Editing a nanobody against an ArnR1-like winged helix-turn-helix protein

The surface covered by this nanobody was a helical patch on an ArnR1-like winged helix-turn-helix domain-containing protein from the TACK group. It combined small and medium hydrophobic side chains with a tyrosine, an arginine and a pair of glutamates. No experiment stands behind the structures or binding outcomes described here; all are computed predictions.

Target sequence: MNEESKIRRLLIALAGASGPVTVDYILLHSKLDNPQEFLEILEKRGLVKKIICSEWSPCMNPRYQLTSVEKVYEILAGNLSIKDLEKQSQV

Starting nanobody sequence: QVQLVESGGGLVRTGGSLRLSCAASGSGLLVLGMKWYRQAPGLQREWIATIYNGARPKYASSVEGRFTGSRENEETVYLYLNNLEPEDTAVYYCEVLNVLANRFYWGQGTQVTVSS

Backbone model:
Amino acid sequence: MNEESKIRRLLIALAGASGPVTVDYILLHSKLDNPQEFLEILEKRGLVKKIICSEWSPCMNPRYQLTSVEKVYEILAGNLSIKDLEKQSQV
Amino acid sequence: QVQLVESGGGLVRTGGSLRLSCAASGSGLLVLGMKWYRQAPGLQREWIATIYNGARPKYASSVEGRFTGSRENEETVYLYLNNLEPEDTAVYYCEVLNVLANRFYWGQGTQVTVSS
Repeated sequence: MNEESKIRRLLIALAGASGPVTVDYILLHSKLDNPQEFLEILEKRGLVKKIICSEWSPCMNPRYQLTSVEKVYEILAGNLSIKDLEKQSQV
Repeated sequence: QVQLVESGGGLVRTGGSLRLSCAASGSGLLVLGMKWYRQAPGLQREWIATIYNGARPKYASSVEGRFTGSRENEETVYLYLNNLEPEDTAVYYCEVLNVLANRFYWGQGTQVTVSS
């Protein structure tokens, strides 16, 4: 399975979820062996946000959620390319 | 199999209003949004609106302010056509992408006719 197909599977798994999900959910629904690499790519491109556990909202694992249904739809429809999205860097 | 049905078209006078609906159904269906197009006789198909699941709709400039899209649910959308003019006469189609199947679907369309 090529990289584009793996990213597509990951986006579809997130789009099918009713809220933020763990990596285990993503493994199960995308059938990817190691989605973390692609989650990092999508986060840098502004398509996925990582919700980090905190002392006020403790959890066992970070959760992930799509940031823009509009961009994801246009990517899956073939009207927008992930490589054309600006990388987002935070210090 | 995915089925797509447009409805709500008809004959109205200038200044009138209509509500179009588009319903998608089928097994294995995951939809993130639906698009509306129209085609007048002798003209190319024109995109008029996109109704996203969970984002603001987008409209072509030719209909912005007069047409309003809304969602009933993930698989059913409406397009409210207000202040209709004879130039709005066309067959109106909706398009859906089933992201699980990676496939676009169109319905048969619904005719809107605006008389003077």

Residues are numbered sequentially along each chain, not by an antibody scheme. In the starting model, the binder's CDR1 placed L32 against target A15, V72 and Y73, while K35 lay against Y73 and formed a salt bridge with E74. CDR2 met target E70, Y73 and E74 through Y52 and K58. In CDR3, L97, V99 and F104 covered the target patch formed by Y73, L76 and A77, and N102 hydrogen-bonded to target R8. Each step edited the binder and was compared with the working design, the best one up to that point.

Step 1. Variant K35H/V99L had lower predicted affinity than the starting design. Binder K35 had paired with target E74 and rested against Y73, while V99 had touched target L76. The variant could not be placed reliably on the target. Histidine is shorter than lysine and mostly uncharged, and leucine needs more room than valine, so either edit could have been responsible. Neither was kept.

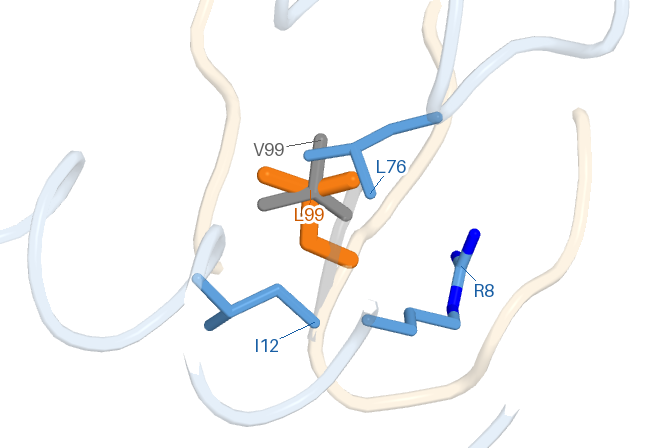
V99L is shown with target R8, I12 and L76; in the close-ups, the old side chain is gray, the new one orange and target residues blue. Only one of the repeated predictions is pictured each time, with dashes for its possible hydrogen bonds; the text follows the consensus of the predictions, so the two can differ.

Step 2. Swapping in L97Y gave a stronger predicted binder, which became the working design. Like leucine, the tyrosine in CDR3 lay against target Y73, L76 and A77, but it also hydrogen-bonded to R8 and to the backbone of L76. The backbone of binder V99 gained a hydrogen bond to R8 as well. Tyrosine probably suited this spot because its ring covered the hydrophobic patch while its hydroxyl could reach polar partners.

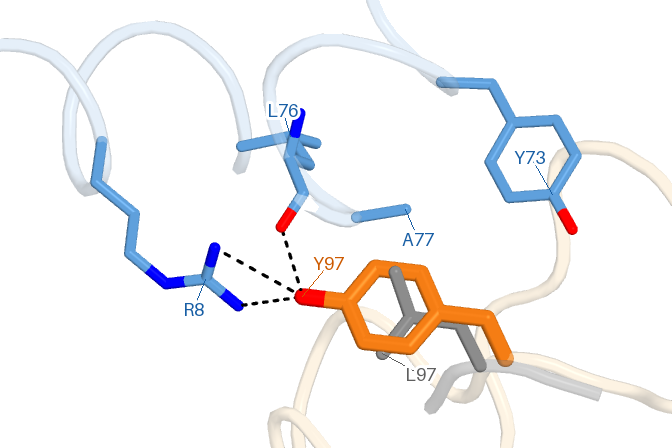
L97Y is shown with target R8, Y73, L76 and A77.

Step 3. Once Y97Q was introduced, the modelled interaction weakened sharply, and Y97 stayed. No dependable binding arrangement emerged to replace the tyrosine's contacts with target R8, Y73, L76 and A77. Glutamine can form hydrogen bonds but lacks the nonpolar surface of leucine or tyrosine, which suggests that polarity alone was not enough here.

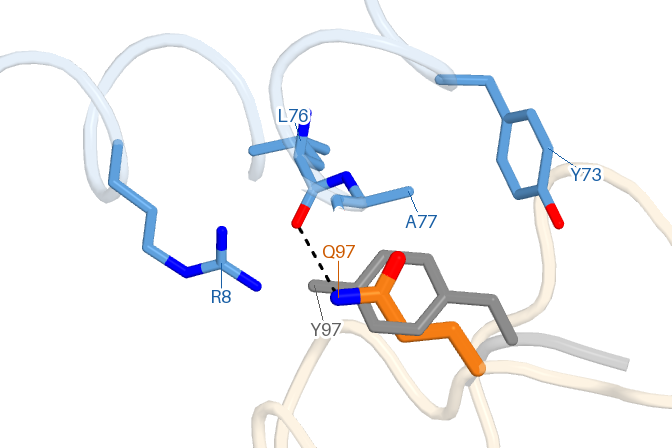
Y97Q is shown with target R8, Y73, L76 and A77.

Step 4. Y52W appeared to improve predicted binding and was carried forward. The tyrosine in CDR2 had rested on target E70 and Y73 and hydrogen-bonded to E74. Tryptophan gave up that bond but extended the packing to V69, while binder L32 traded contact with target A15 for V69. The broader ring's hydrophobic coverage seems to have been worth more than the hydrogen bond.

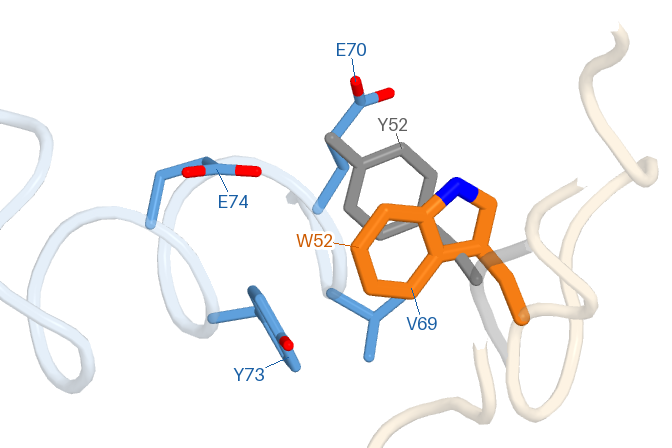
Y52W is shown with target V69, E70, Y73 and E74.

Step 5. Variant P57T showed a large drop in predicted affinity and was discarded. Binder P57 had made no consistent contact with the target, and the variant's placement was uncertain, so contacts did not explain the loss. Proline restricts the backbone and may have held CDR2 in a useful shape.

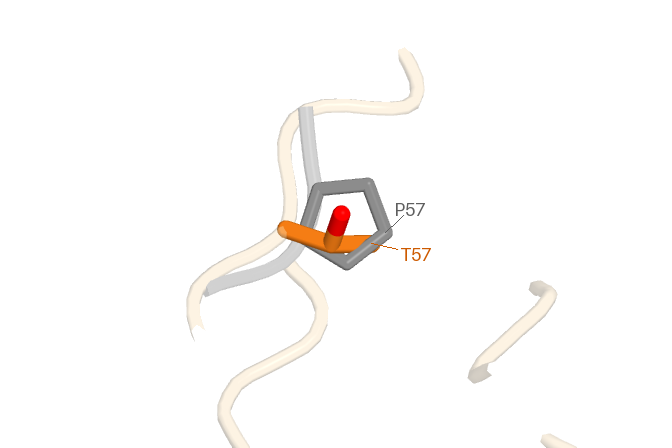
P57T is shown with the variant laid onto the earlier design's pose, with no target residue near enough to draw.

Step 6. With L100G swapped in, the nanobody ended up a much weaker predicted binder, so L100 remained. This CDR3 leucine had only grazed target I12, yet without it no convincing complex was modelled. So light a contact hardly accounted for the result. Glycine may have made the loop too flexible to present Y97 and V99 well.

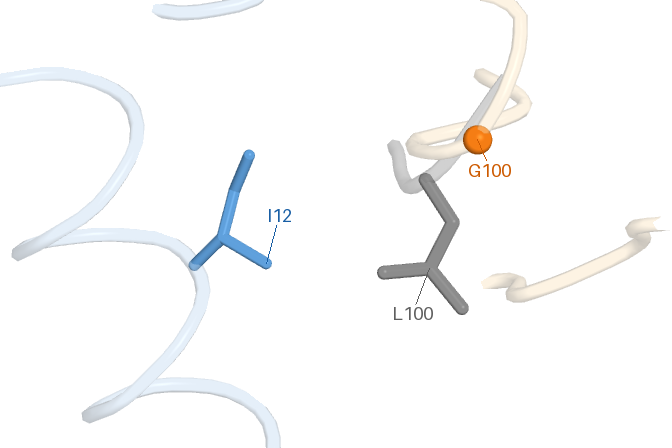
L100G is shown with target I12.

Step 7. After F104S was introduced, the predicted interaction became far weaker, and the edit was dropped. Binder F104 had sat against target A77, whereas the serine variant found no reliable position on the target. A small polar side chain presumably could not replace the ring's cover over the alanine, or any support it gave CDR3.

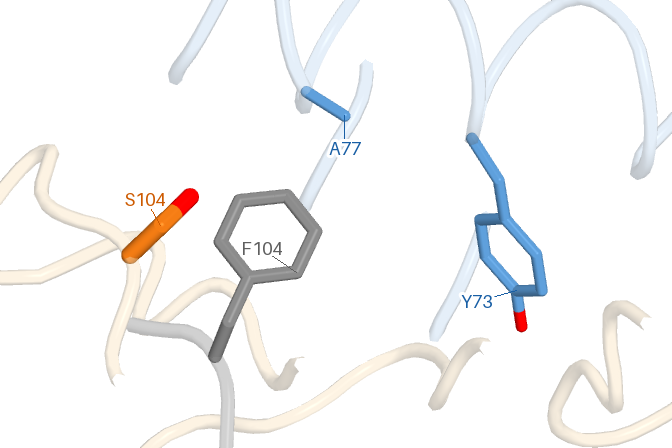
F104S is shown with target Y73 and A77.

Step 8. R56Q appeared to have essentially no effect on predicted binding, and the working design was unchanged. Neither arginine nor glutamine at this CDR2 position engaged the target consistently, which fits with the positive charge being dispensable.

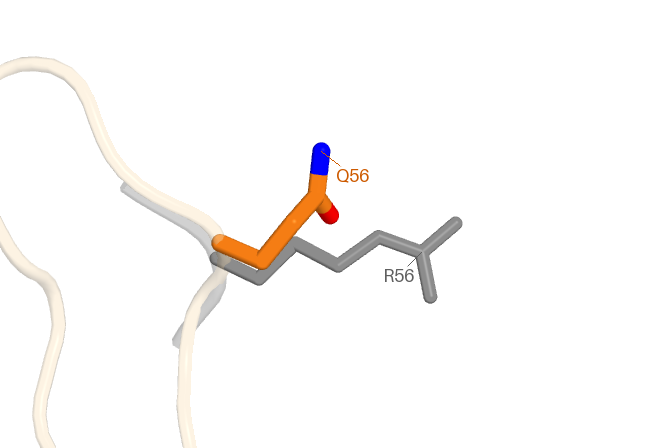
R56Q is shown, with no target residue near enough to draw.

Step 9. Variant W52Y/N98D had decreased predicted affinity and was set aside. Restoring binder Y52 recovered the hydrogen bond to target E74 but lost its contact with V69. Binder L32 returned to target A15, and V99 picked up I12. Position 98 in CDR3 had no lasting target contact as either asparagine or aspartate. The result agreed with the preference for tryptophan in step 4, although the added negative charge may also have contributed.

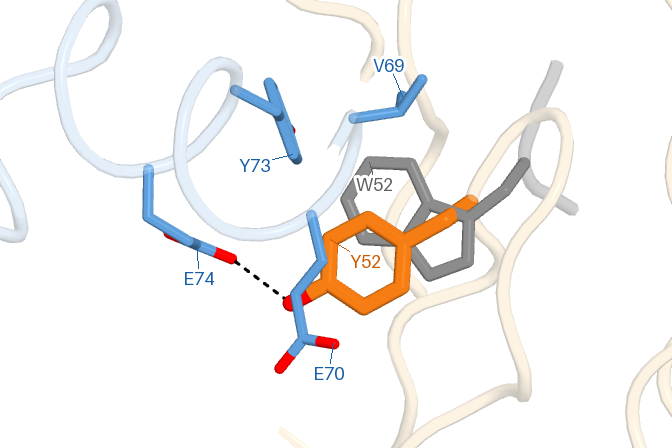
W52Y is shown with target V69, E70, Y73 and E74.

Step 10. Swapping in G33V produced a far weaker predicted binder, so the glycine was retained. G33 in CDR1 had no regular target contact, and the variant yielded no trustworthy pose. The position lay near target Y73 and beside binder L32, so a branched side chain may have crowded the interface or distorted the loop.

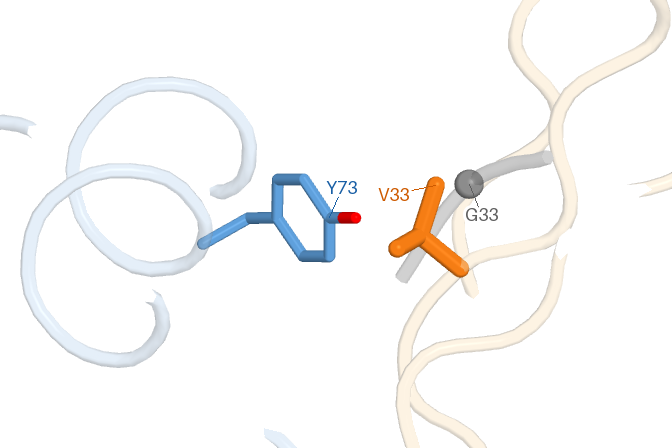
G33V is shown with target Y73.

Step 11. Once A55G/R56Q was introduced, the modelled interaction persisted at about the same strength, and the pair was not adopted. Binder A55 had brushed target V69, and glycine lost that touch, while position 56 still made no consistent contact. The alanine's methyl group evidently added little.

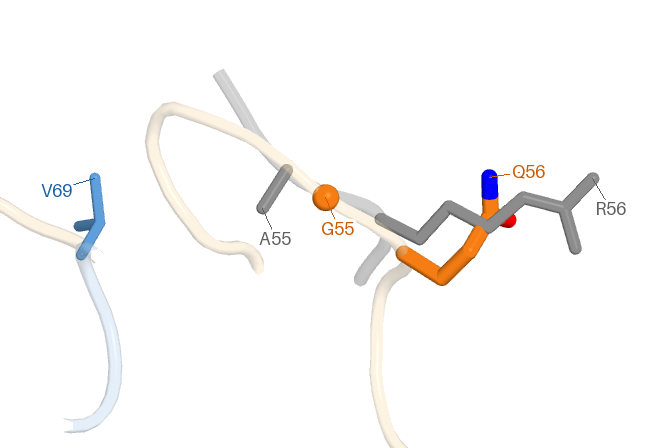
A55G/R56Q is shown with target V69.

Step 12. A55V appeared to impair predicted binding severely, and A55 stayed. Alanine's faint contact with target V69 gave way to a complex that could not be modelled with confidence. Since glycine had been tolerated, the likely problem was too little room for valine, or a CDR2 turn unsuited to a branched residue.

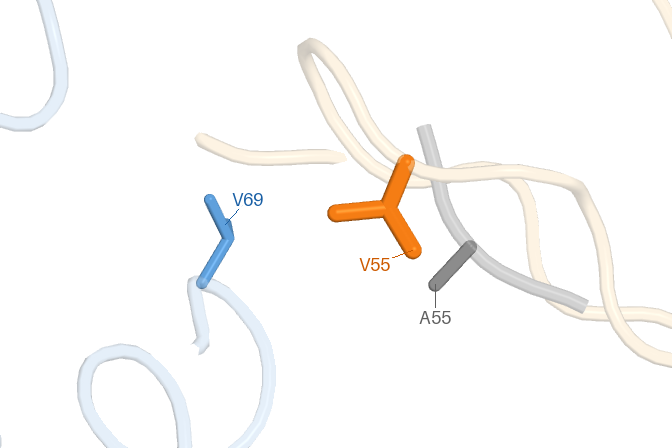
A55V is shown with target V69.

Step 13. Variant A55P/Y97F had greatly decreased predicted affinity and was not kept. Its pose was too uncertain to show new contacts. Proline constrained the binder's backbone near target V69, while phenylalanine removed the hydroxyl from the residue that had hydrogen-bonded to target R8 and the L76 backbone. Both were plausible causes, and their effects could not be separated.

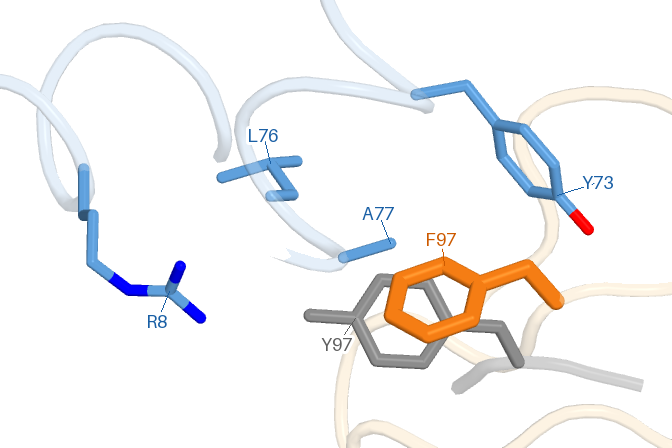
Y97F is shown with target R8, Y73, L76 and A77.

Step 14. With K58N swapped in, the nanobody was predicted to bind much like the working design, which kept K58. The CDR2 lysine had lain against target E70 and formed a salt bridge with it, whereas asparagine hardly reached it. The bridge apparently contributed little, as is common when water competes for charged groups at an interface edge.

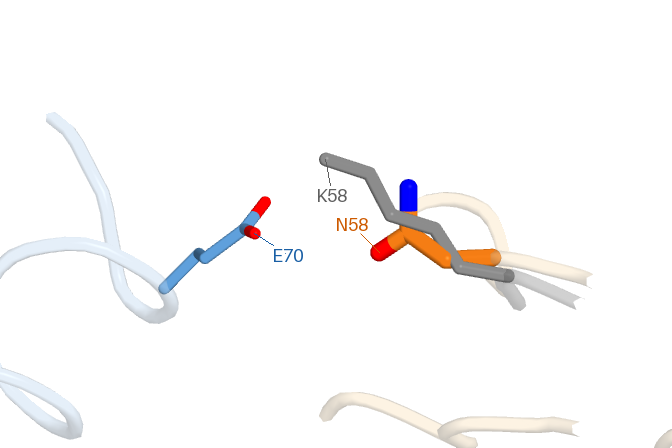
K58N is shown with target E70.

Step 15. Once W52M was introduced, the predicted interaction weakened greatly, so W52 remained. Methionine still met target E70 and Y73 but missed V69. Binder L32 regained target A15 while L30 lost it. Methionine offered neither tryptophan's reach nor tyrosine's hydrogen bond to E74, suggesting that a flexible hydrophobic chain was a poor substitute for a broad ring.

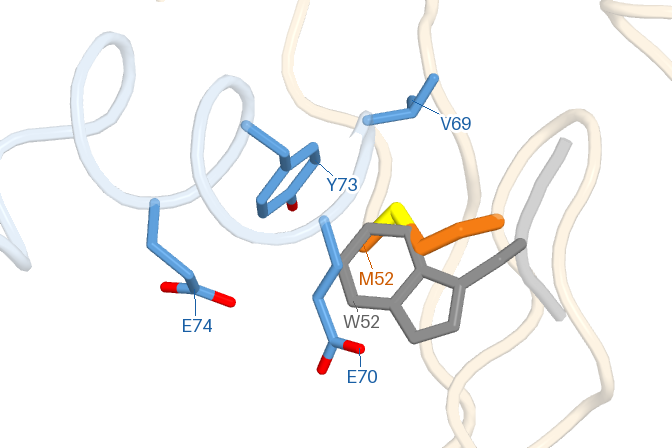
W52M is shown with target V69, E70, Y73 and E74.

Step 16. G33P appeared to impair predicted binding heavily and was discarded. Binder G33 had no persistent target contact to lose, but the proline variant, like the valine one, had no credible pose. Together they suggested that CDR1 needed glycine's small size or backbone freedom here.

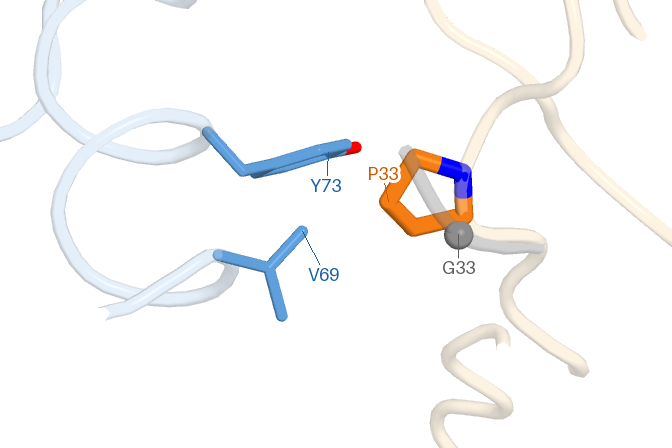
G33P is shown with target V69 and Y73, with the variant laid onto the earlier design's pose.

Step 17. Variant R56Q/L100R had increased predicted affinity and became the working design. Binder Q56 still made no consistent target contact, while R100 lightly touched target G16 as well as the I12 that leucine had grazed. Because R56Q alone had been neutral in step 8, L100R was the likely source of the gain. These faint contacts did not fully explain it. Unlike glycine, arginine may have preserved the loop's shape, while reaching slightly farther than leucine.

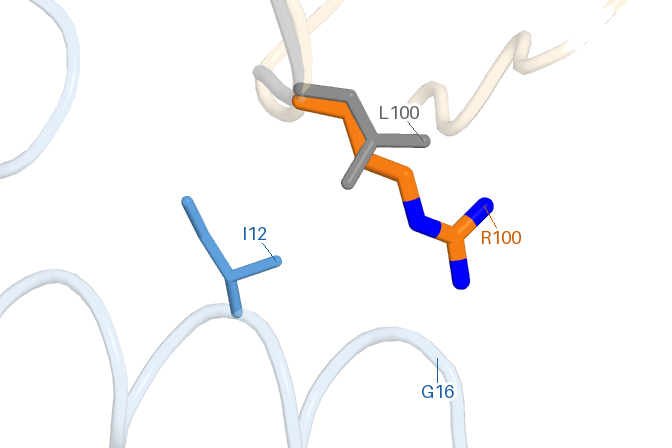
L100R is shown with target I12 and G16.

The best design overall carried Y52W/R56Q/L97Y/L100R. It was predicted to bind far better than the starting nanobody, with moderate confidence in the modelled interface.

Final nanobody sequence: QVQLVESGGGLVRTGGSLRLSCAASGSGLLVLGMKWYRQAPGLQREWIATIWNGAQPKYASSVEGRFTGSRENEETVYLYLNNLEPEDTAVYYCEVYNVRANRFYWGQGTQVTVSS

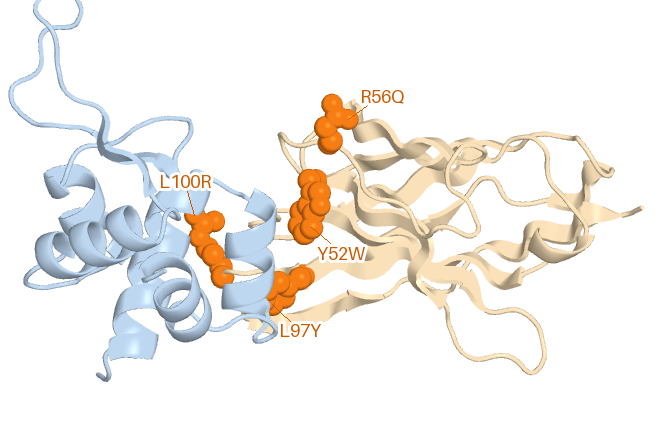
The whole final complex is shown with the target pale blue, the binder pale orange and the side chains that differ from the start as orange spheres.

For this target, the predictions favored broad aromatic coverage around its Y73. At binder position 52, tryptophan did best, spanning target V69, E70 and Y73. At 97, tyrosine did best, covering target Y73, L76 and A77 while hydrogen-bonding to R8 and the L76 backbone. Phenylalanine at 104, against target A77, was much preferred to serine, and arginine was favored at 100, near target I12 and G16.

Around these positions, the final model set binder L30 against target A15 and G16, L32 against V69, V72 and Y73, V99 against L76 and R8, and N102 against R8. Binder K35 kept its salt bridge to target E74. None of these residues was edited alone, so their individual importance remained open. Positive charge at binder 56 and 58 appeared optional.

The predictions also favored keeping binder G33, P57 and a small residue at 55, although these made little or no target contact. They argued against valine or proline at 33, methionine at 52, valine at 55, threonine at 57, glutamine at 97, glycine at 100 and serine at 104.